The target was the UPF0298 protein BLi01717/BL02989 from Bacillus licheniformis.

Target sequence: MEIRRQGLIVWLHSLKQAKMLRKFGNVHYVSKRLKYVVVYCNMEDAERIIAKIRSYSFVKQVDLSYKPFLKMEFESKQDKAKEYDYKAGL

Starting antibody Fv, numbered sequentially along its heavy (H:) and light (L:) chains: VH: QITLKESGPTLVKPTQTLTLTCTFSGFSLSTSGIAVSWIRQPPGKALEWLALIFGAFVNYNNPSLKSRLTVTKDTSKNQVVLTMTNMDPVDTATYYCARVNRYFYLHYWGQGTLVTVSS VL: DIQMTQSPSSLSTSVGDRVTITCRASQGINKWLAWYQQKPGKAPKLLIYETSSLQSGVASRFSGSGSGTDFTFTISSLQPEDVATYFCQQYRTILYTFGQGTKLEIK

Predicted structure:
């Protein structure tokens, strides 16, 4: 059975509250330098979870990950490229 | 270049089922984090969000219309299809499809298609 | 459901005037608000996202401010091509809701 997961890239003003994001799903990566956290949540919960994360004042931005399934090794190899792609995608 | 275009019937009778197709280019729904949304606008009235295909195949439908709405996709044709059952004259509107960017606002819109529901 | 209420519903003013439109959310939406321009028979055009960020290619006379529940859209000096309906949209949730719109005319 394939678990359908949505990756969220949560950009933070501060890392102080980053651990609060654990309650929404699996924290798969934390970039201390760029102040973001990658969280994978169940796809069916993504709408509710995005809305809650966006209510936090410590949250700068929420992006959708390019990888909705659980494959973290590809994302860590592409950290800098993904940041560039996110800004160019507008 | 990102483009979207709505196609389907412009006149539907009450109780019939509406099927609209959004054909898009310049992006793919197989790319994670990309979504297409359906929005409608009754003549002279506010926009109303209908549905979203969010990244993988997961539909989020407007709760007030949830039982009437089905959204499907054909990734090989770059198409998203809206099906809306039991049409009523109050459903007369211009129907848009739009690309939801990864920051969740609506940057790229189709031109819209007017659907009139009348006997 | 997050309801968006705009004021005024219509506005008639002169070229060169400062235009102000407000939008209120029924619950807190932080900064997750966009402003759109819509001309008759056309699809909406995104002007502003994240309350105050100007979309690429949009004239600098457009601006936005606010947070939480109260938001303001401003045209610093109205131009003839700005005749349109303007509306806000919350996207704190992906269950998007839109303001009813403000019709802007030149008298």
């Amino acid at each position: 059975m394939e678990i359908r997961r949505q990756g969220l890239i949560v950009w933070l003003h501060s890392l102080k509250q980053a651990k609060m994001l654990r309650k929404f799903g699996n924290v798969h990566y934390v970039s201390k330098r760029l102040k973001y956290v990658v969280v994978y949540c169940n796809m069916e919960d993504a709408e509710r979870i995005i809305a809650k994360i966006r209510s936090y004042s410590f949250v700068k931005q929420v992006d959708l990950s390019y990888k909705p399934f659980l494959k973290m090794e590809f994302e860590s190899k592409q950290d800098k490229a993904k940041e560039y792609d996110y800004k160019a995608g507008l | 270049q990102i483009t979207l275009k709505e196609s389907g019937p412009t006149l539907v009778k009450p109780t019939q089922t509406l099927t609209l197709t959004c054909t898009f280019s310049g992006f793919s729904l197989s790319t994670s984090g990309i979504a297409v949304s359906w929005i409608r606008q009754p003549p002279g009235k506010a926009l109303e969000w209908l549905a979203l295909i969010f990244g993988a195949f997961v539909n989020y439908n407007n709760p007030s219309l949830k039982s009437r709405l089905t959204v499907t996709k054909d990734t090989s044709k770059n198409q998203v299809v809206l099906t809306m059952t039991n049409m009523d004259p109050v459903d007369t509107a211009t129907y848009y499809c739009a690309r939801v960017n990864r920051y969740f606002y609506l940057h790229y819109w189709g031109q819209g298609t007017l659907v009139t529901v009348s006997s | 459901d997050i309801q968006m209420t705009q004021s005024p519903s219509s506005l008639s003013t002169s070229v060169g005037d400062r235009v102000t439109i407000t939008c209120r959310a029924s619950q807190g939406i932080n900064k997750w608000l966009a402003w759109y321009q819509q001309k008759p028979g056309k699809a909406p055009k995104l002007l502003i996202y994240e309350t105050s960020s100007l979309q690429s290619g949009v004239a600098s006379r457009f601006s936005g401010s606010g947070s939480g529940t109260d938001f303001t859209f401003t045209i610093s000096s109205l131009q003839p091509e700005d005749v349109a309906t303007y509306f806000c949209q919350q996207y704190r949730t992906i269950l998007y809701t839109f303001g009813q719109g403000t019709k802007l005319e030149i008298k």

Every structure and outcome described here was predicted by a model, and none was measured.

## Variant 1: H:Ala56Arg

In the H:Ala56Arg variant, predicted recognition of the target was improved over the starting design. The alanine, in CDR-H2, had only grazed Arg4 and Met43 (target residues carry no prefix). Arginine lay against the loop residue Tyr66, and H:Ser32 gained a hydrogen bond to the Leu64 backbone. The longer side chain probably helped by reaching an aromatic surface, which suits its flat guanidinium group. This variant became the current lead.

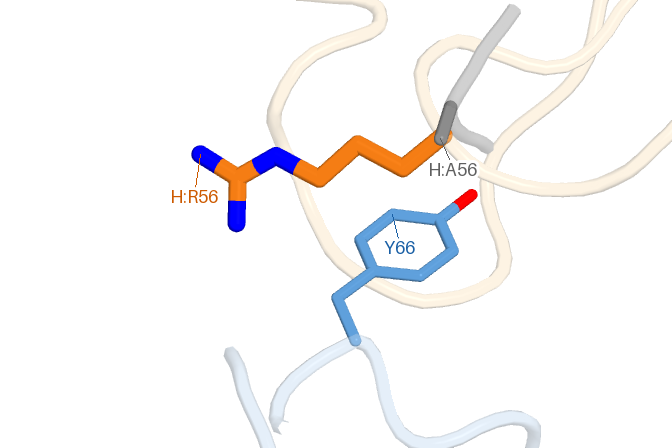
H:Ala56Arg beside Tyr66, with the old binder laid onto the new pose, the old side chain gray, the new one orange and the target residue blue. Each close-up shows one of several predicted models, with close polar atoms joined by dashes; the discussion ignores those that don't recur across predictions.

## Variant 2: H:Arg56Lys

The H:Arg56Lys variant was predicted to be a weaker binder than the current lead. Lysine rested on Phe69 and hydrogen-bonded to Tyr66 through its own backbone, but neither it nor H:Ser32 kept the packing against Tyr66. Since the charge was unchanged, arginine's shape seemed to matter, and H:Arg56 stayed.

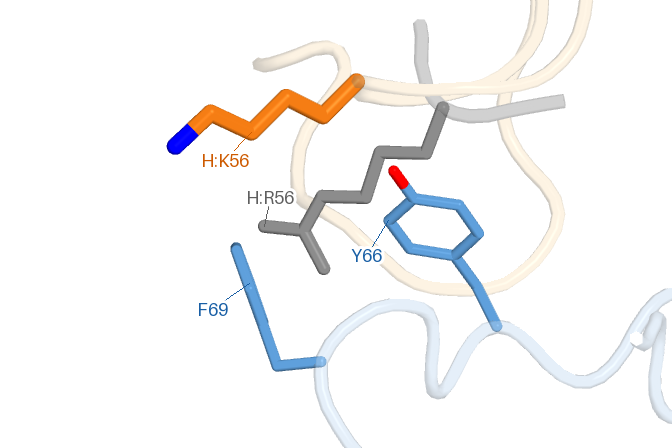
H:Arg56Lys with target Tyr66 and Phe69.

## Variant 3: L:Trp32Tyr

In the model, L:Trp32Tyr left the antibody far worse at binding than the current lead. This CDR-L1 tryptophan had lain against Arg54 and Gln61 while hydrogen-bonding to the Arg54 backbone. With tyrosine, the antibody could not be placed reliably. An aromatic ring alone was apparently no substitute for the broad indole and its well-placed NH.

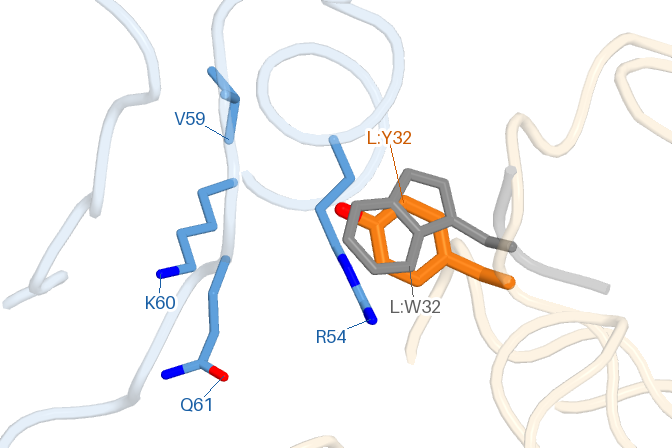
L:Trp32Tyr with target Arg54, Val59, Lys60 and Gln61.

## Variant 4: L:Trp32Lys

With L:Trp32Lys, predicted recognition was far poorer than in the current lead. No dependable pose emerged to compare with tryptophan's hold on Arg54 and Gln61. Lysine removed the ring surface and would have brought a positive charge near Arg54, both plausible costs.

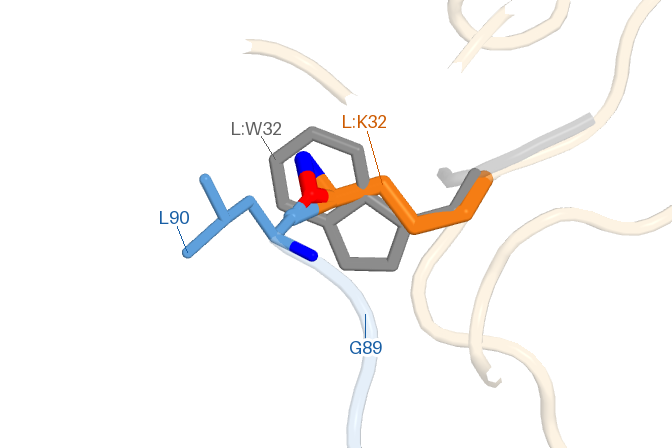
L:Trp32Lys overlaid in the new pose, with target Gly89 and Leu90.

## Variant 5: L:Tyr91Leu

The L:Tyr91Leu variant differed little from the current lead in predicted binding. This CDR-L3 position hydrogen-bonded to Arg54 through its backbone in both designs, which probably explained the tolerance. Neighbouring L:Arg92 lost its Arg54 contacts and H:Ser32 changed partners, without evident net effect. Tyrosine was retained.

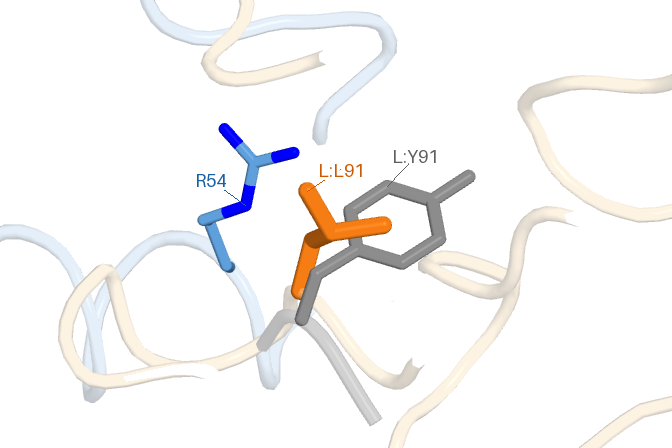
L:Tyr91Leu with target Arg54.

## Variant 6: H:Ser32Val + H:Arg102Asn

H:Ser32Val + H:Arg102Asn left modelled binding worse than in the current lead. The CDR-H1 serine had bonded to the Leu64 backbone and touched Tyr66, while the CDR-H3 arginine had formed a salt bridge with Asp63. In a different pose, valine met Glu44 and asparagine only brushed Gly89 and Leu90. Losing either polar interaction could have hurt, but the two effects could not be separated.

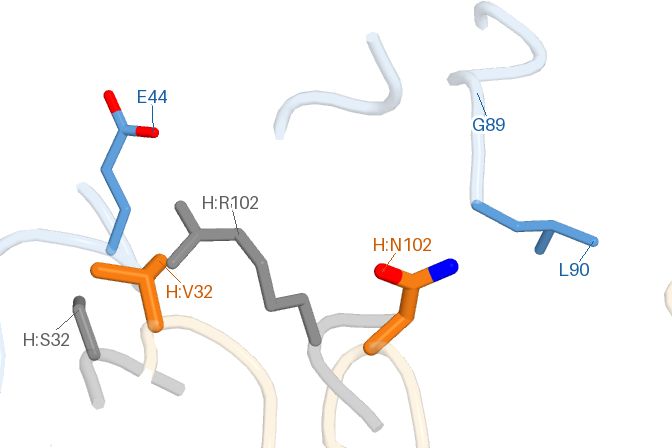
H:Ser32Val + H:Arg102Asn overlaid in the new pose, with target Glu44, Gly89 and Leu90.

## Variant 7: H:Gly33Leu

In the H:Gly33Leu variant, computed recognition was poorer than in the current lead. Glycine's backbone had hydrogen-bonded to Tyr66. Leucine touched Leu64, Ser65, Tyr66 and Tyr86, but the pose shifted, and both H:Ser32 and H:Phe54 lost interactions with Leu64. The added bulk seemed to displace better contacts than it made.

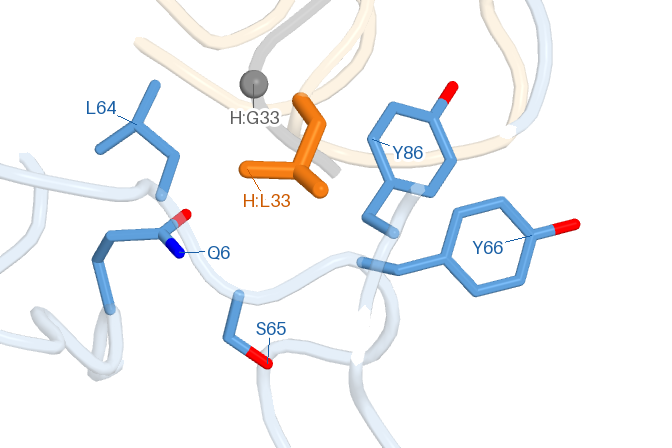
H:Gly33Leu overlaid in the new pose, with target Gln6, Leu64, Ser65, Tyr66 and Tyr86.

## Variant 8: H:Thr31Val

The H:Thr31Val variant was expected to bind about as well as the current lead. Threonine had touched Leu90, whereas the similarly sized valine met Glu75 in a shifted pose. H:Ser32 also moved, from Leu64 and Tyr66 to Glu75 and Ser76. This looked like an even exchange, and the change was not kept.

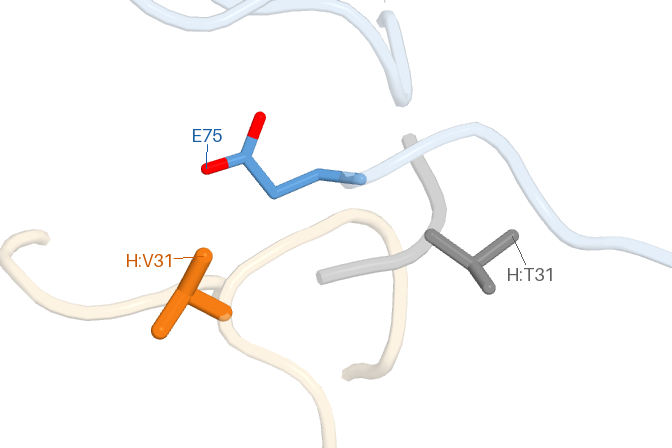
H:Thr31Val overlaid in the new pose, with target Glu75.

## Variant 9: L:Leu95Asn

In the model, L:Leu95Asn made binding slightly worse than in the current lead. Leucine had rested against the helical residue Glu47, which asparagine scarcely reached, and L:Arg92 lost its contacts with Arg54. Looser packing of CDR-L3 along the helix may have accounted for the small cost.

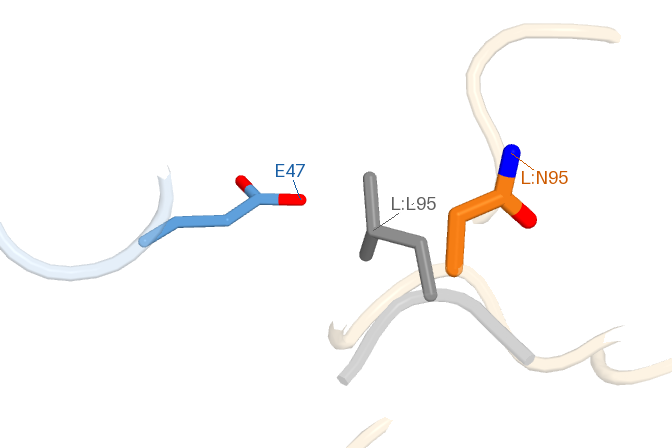
L:Leu95Asn with target Glu47.

## Variant 10: H:Phe57Val + L:Ile94Tyr

With H:Phe57Val + L:Ile94Tyr, predicted recognition roughly equalled that of the current lead. Phenylalanine had covered Gln6, Met43, Ala46 and Leu64, whereas valine found no lasting partner in the shifted pose. Tyrosine kept isoleucine's contact with Glu47, bonded to that residue's backbone and also reached Ile50. A light-chain gain may have offset a heavy-chain loss, though neither change was tested alone. Neither was carried forward.

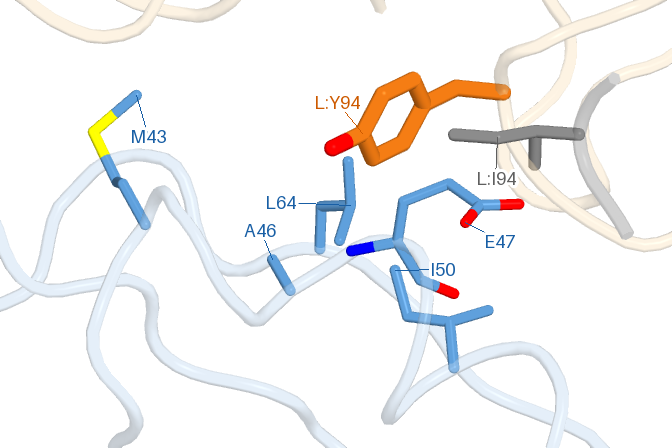
L:Ile94Tyr with target Met43, Ala46, Glu47, Ile50 and Leu64.

## Variant 11: H:Tyr103Glu

The H:Tyr103Glu variant was predicted to be a far weaker binder than the current lead. The CDR-H3 tyrosine had lain against Gln61, and glutamate gave no trustworthy pose. A carboxylate may have been poorly suited to this strand, which also carries the acidic Asp63.

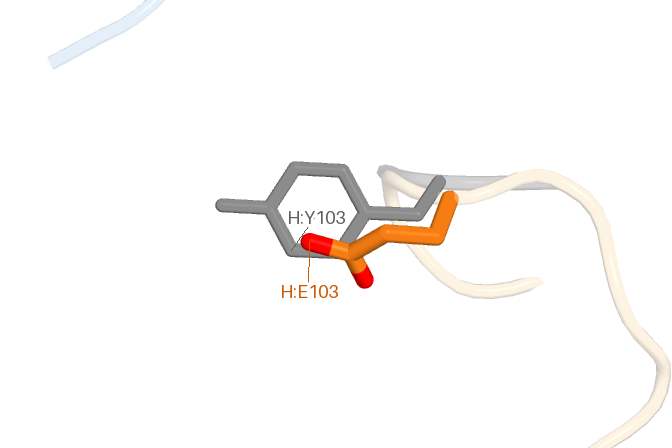
H:Tyr103Glu overlaid in the new pose, with no target residue near enough to draw.

## Variant 12: L:Leu95Arg

L:Leu95Arg left modelled binding about level with the current lead. Arginine preserved leucine's packing against Glu47 and added a salt bridge to it. However, the pose shifted, separating H:Ser32 from Leu64 and Tyr66, and H:Phe57 from Gln6. Those losses may have cancelled any benefit from pairing the charges, and leucine stayed.

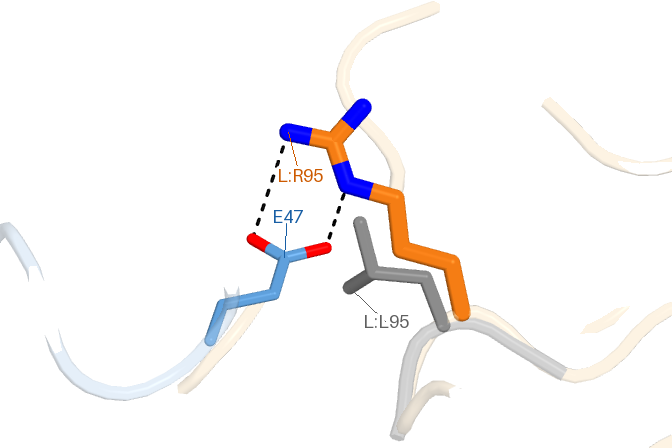
L:Leu95Arg overlaid in the new pose, with target Glu47.

## Variant 13: H:Ser32Phe + H:Tyr103Gly

In the H:Ser32Phe + H:Tyr103Gly variant, computed recognition was about equal to that of the current lead. As the pose shifted, serine's hydrogen bond to Leu64 gave way to broad phenylalanine contact with Ile9, Asp63, Leu64, Ser65, Leu70 and Tyr84. Glycine hardly met Gln61, tyrosine's former partner. The new ring possibly compensated for the missing one, so tyrosine at H:103 was dispensable in this pairing. Neither change was adopted.

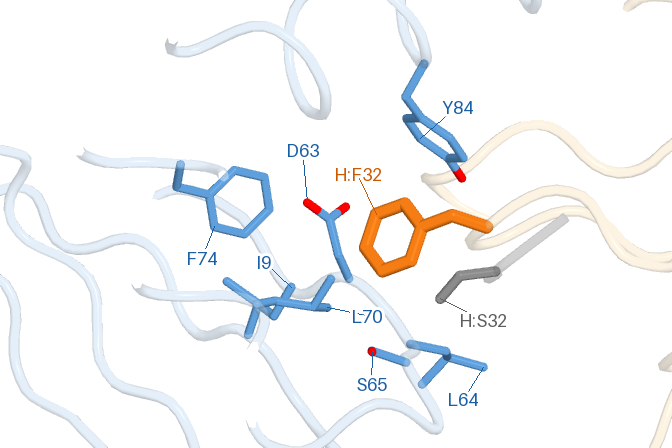
H:Ser32Phe overlaid in the new pose, with target Ile9, Asp63, Leu64, Ser65, Leu70, Phe74 and Tyr84.

## Variant 14: H:Tyr103Arg + L:Arg92Leu

The H:Tyr103Arg + L:Arg92Leu variant was predicted to be a far stronger binder than the current lead. H:Arg103 kept the packing against Gln61 and added a hydrogen bond to it, while L:Glu50 lost its own bond to that residue. L:Leu92 gave up arginine's bond to the Ala51 backbone but settled against Ala51, Arg54 and Ser55, preserving the bond from its own backbone to Arg54.

Leucine plausibly fitted the helix better while removing a positive charge beside Arg54, and arginine offered Gln61 a long, flexible hydrogen-bond donor. Neither change could be credited alone, and both entered the current lead.

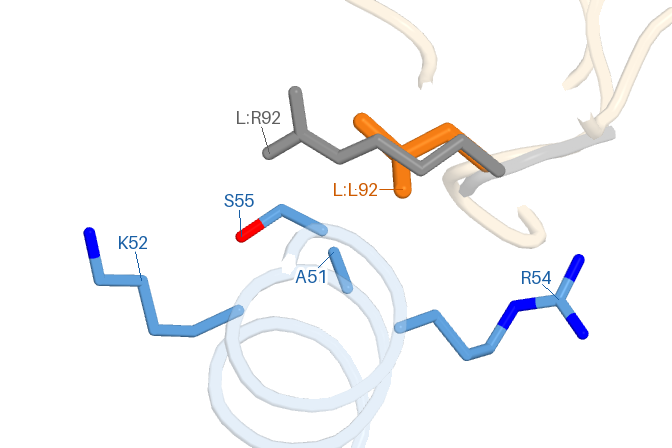
L:Arg92Leu with target Ala51, Lys52, Arg54 and Ser55.

## Variant 15: H:Arg103Asp

In the model, H:Arg103Asp left the antibody far worse at binding than the current lead. The hydrogen bond and packing with Gln61 disappeared, and aspartate lay against Tyr66 in a different pose. Together with the glutamate result, this suggested that negative charge at H:103 was unwelcome, perhaps because of nearby Asp63.

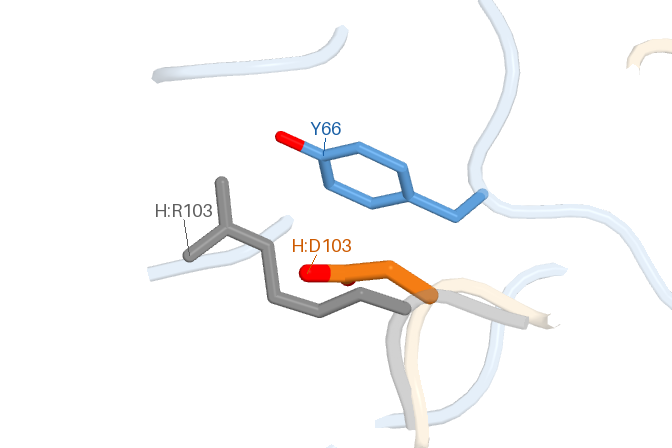
H:Arg103Asp overlaid in the new pose, with target Tyr66.

## Variant 16: L:Trp32Glu

With L:Trp32Glu, predicted recognition was far poorer than in the current lead. Although glutamate could in principle pair with Arg54, the model found no convincing arrangement. Aromatic, basic and acidic replacements had now all fared badly, pointing to tryptophan's particular fit against Arg54 and Gln61.

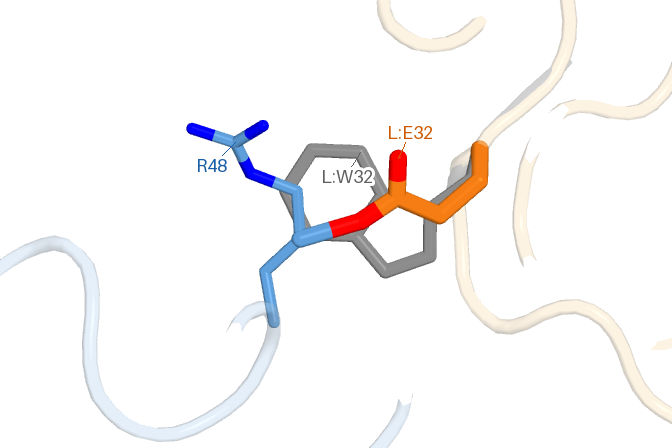
L:Trp32Glu overlaid in the new pose, with target Arg48.

## Variant 17: L:Ile94Phe

The L:Ile94Phe variant was expected to bind more strongly than the current lead. Isoleucine had touched only Glu47, while phenylalanine also reached Ile50, about a helical turn away, as tyrosine had earlier. Covering this hydrophobic side chain apparently outweighed the lost contacts of L:Thr93 with Ala51 and L:Leu95 with Glu47. The change joined the current lead.

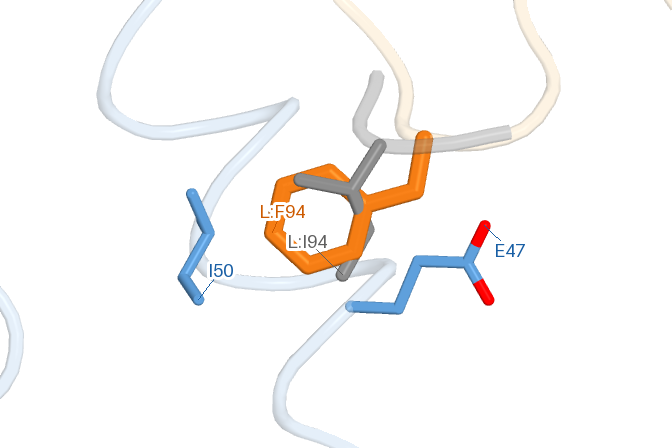
L:Ile94Phe with target Glu47 and Ile50.

## Variant 18: H:Phe57Tyr + H:Arg102Ser

H:Phe57Tyr + H:Arg102Ser left modelled binding much the same as in the current lead. In a shifted pose, tyrosine kept Gln6 and Leu64 but exchanged Met43 and Ala46 for Tyr66. H:Arg102 had by now only skimmed Val62 and Asp63, and serine met Lys87 instead. Conserving a ring and replacing a lightly engaged side chain probably cost little. The pair was not kept.

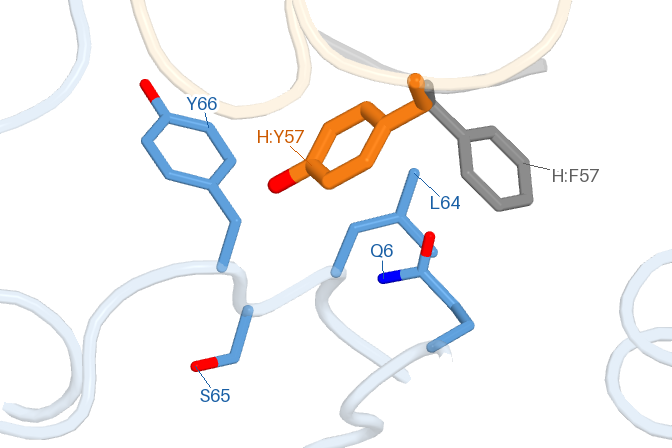
H:Phe57Tyr overlaid in the new pose, with target Gln6, Leu64, Ser65 and Tyr66.

## Variant 19: L:Leu92Asp

In the L:Leu92Asp variant, predicted recognition was far poorer than in the current lead. Leucine had covered Ala51, Arg54 and Ser55, whereas aspartate left the pose uncertain. Despite the charge on Arg54, this patch seemed to prefer nonpolar surface to a short carboxylate that is costly to strip of water.

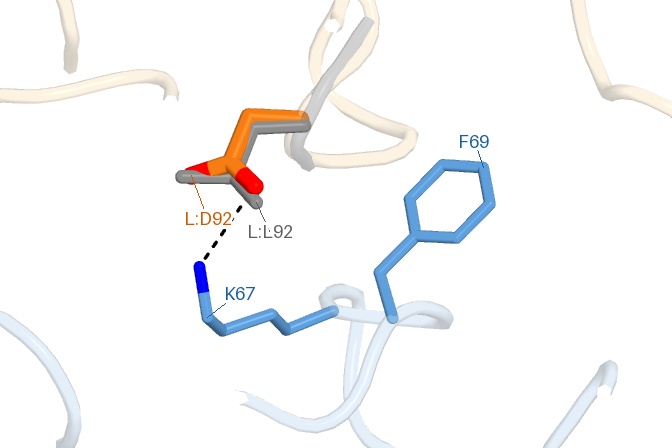
L:Leu92Asp overlaid in the new pose, with target Lys67 and Phe69.

## The final design

Variant 17 was the best overall, with predicted binding far better than that of the starting design. It carried H:Ala56Arg + H:Tyr103Arg + L:Arg92Leu + L:Ile94Phe.

Final sequence: VH: QITLKESGPTLVKPTQTLTLTCTFSGFSLSTSGIAVSWIRQPPGKALEWLALIFGRFVNYNNPSLKSRLTVTKDTSKNQVVLTMTNMDPVDTATYYCARVNRRFYLHYWGQGTLVTVSS VL: DIQMTQSPSSLSTSVGDRVTITCRASQGINKWLAWYQQKPGKAPKLLIYETSSLQSGVASRFSGSGSGTDFTFTISSLQPEDVATYFCQQYLTFLYTFGQGTKLEIK

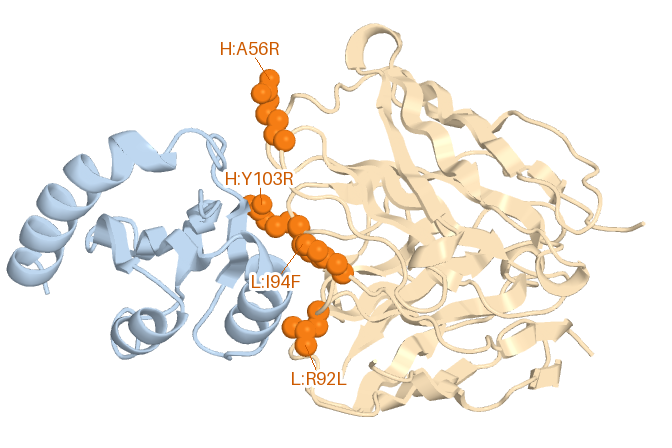
The final complex, with the target pale blue, the binder pale orange and the side chains that differ from the start as orange spheres.

## What the target wants

The predictions favored a binder that gripped both the helix from Glu47 to Ser55 and the strand from Lys60 to Leu64. Tryptophan at L:32 spanned the two and tolerated none of the replacements tried, while L:Asn30, L:Lys31 and the L:Tyr91 backbone supplied hydrogen bonds around it. Along the helix, the preference was for nonpolar side chains: phenylalanine at L:94 to reach Ile50, and leucine at L:92. That leucine was favored jointly with arginine at H:103, which bonded to Gln61.

Elsewhere on the heavy chain, the favored design placed arginine at H:56, where it had gained Tyr66, kept glycine at H:33, and surrounded Leu64 with the rings of H:Phe54, H:Phe57 and H:Phe104. Positions H:31, L:91 and L:95 were more forgiving. The predictions argued against acidic residues at H:103, L:32 and L:92, against leucine's bulk at H:33, and against assuming that a conservative swap or an extra salt bridge would help.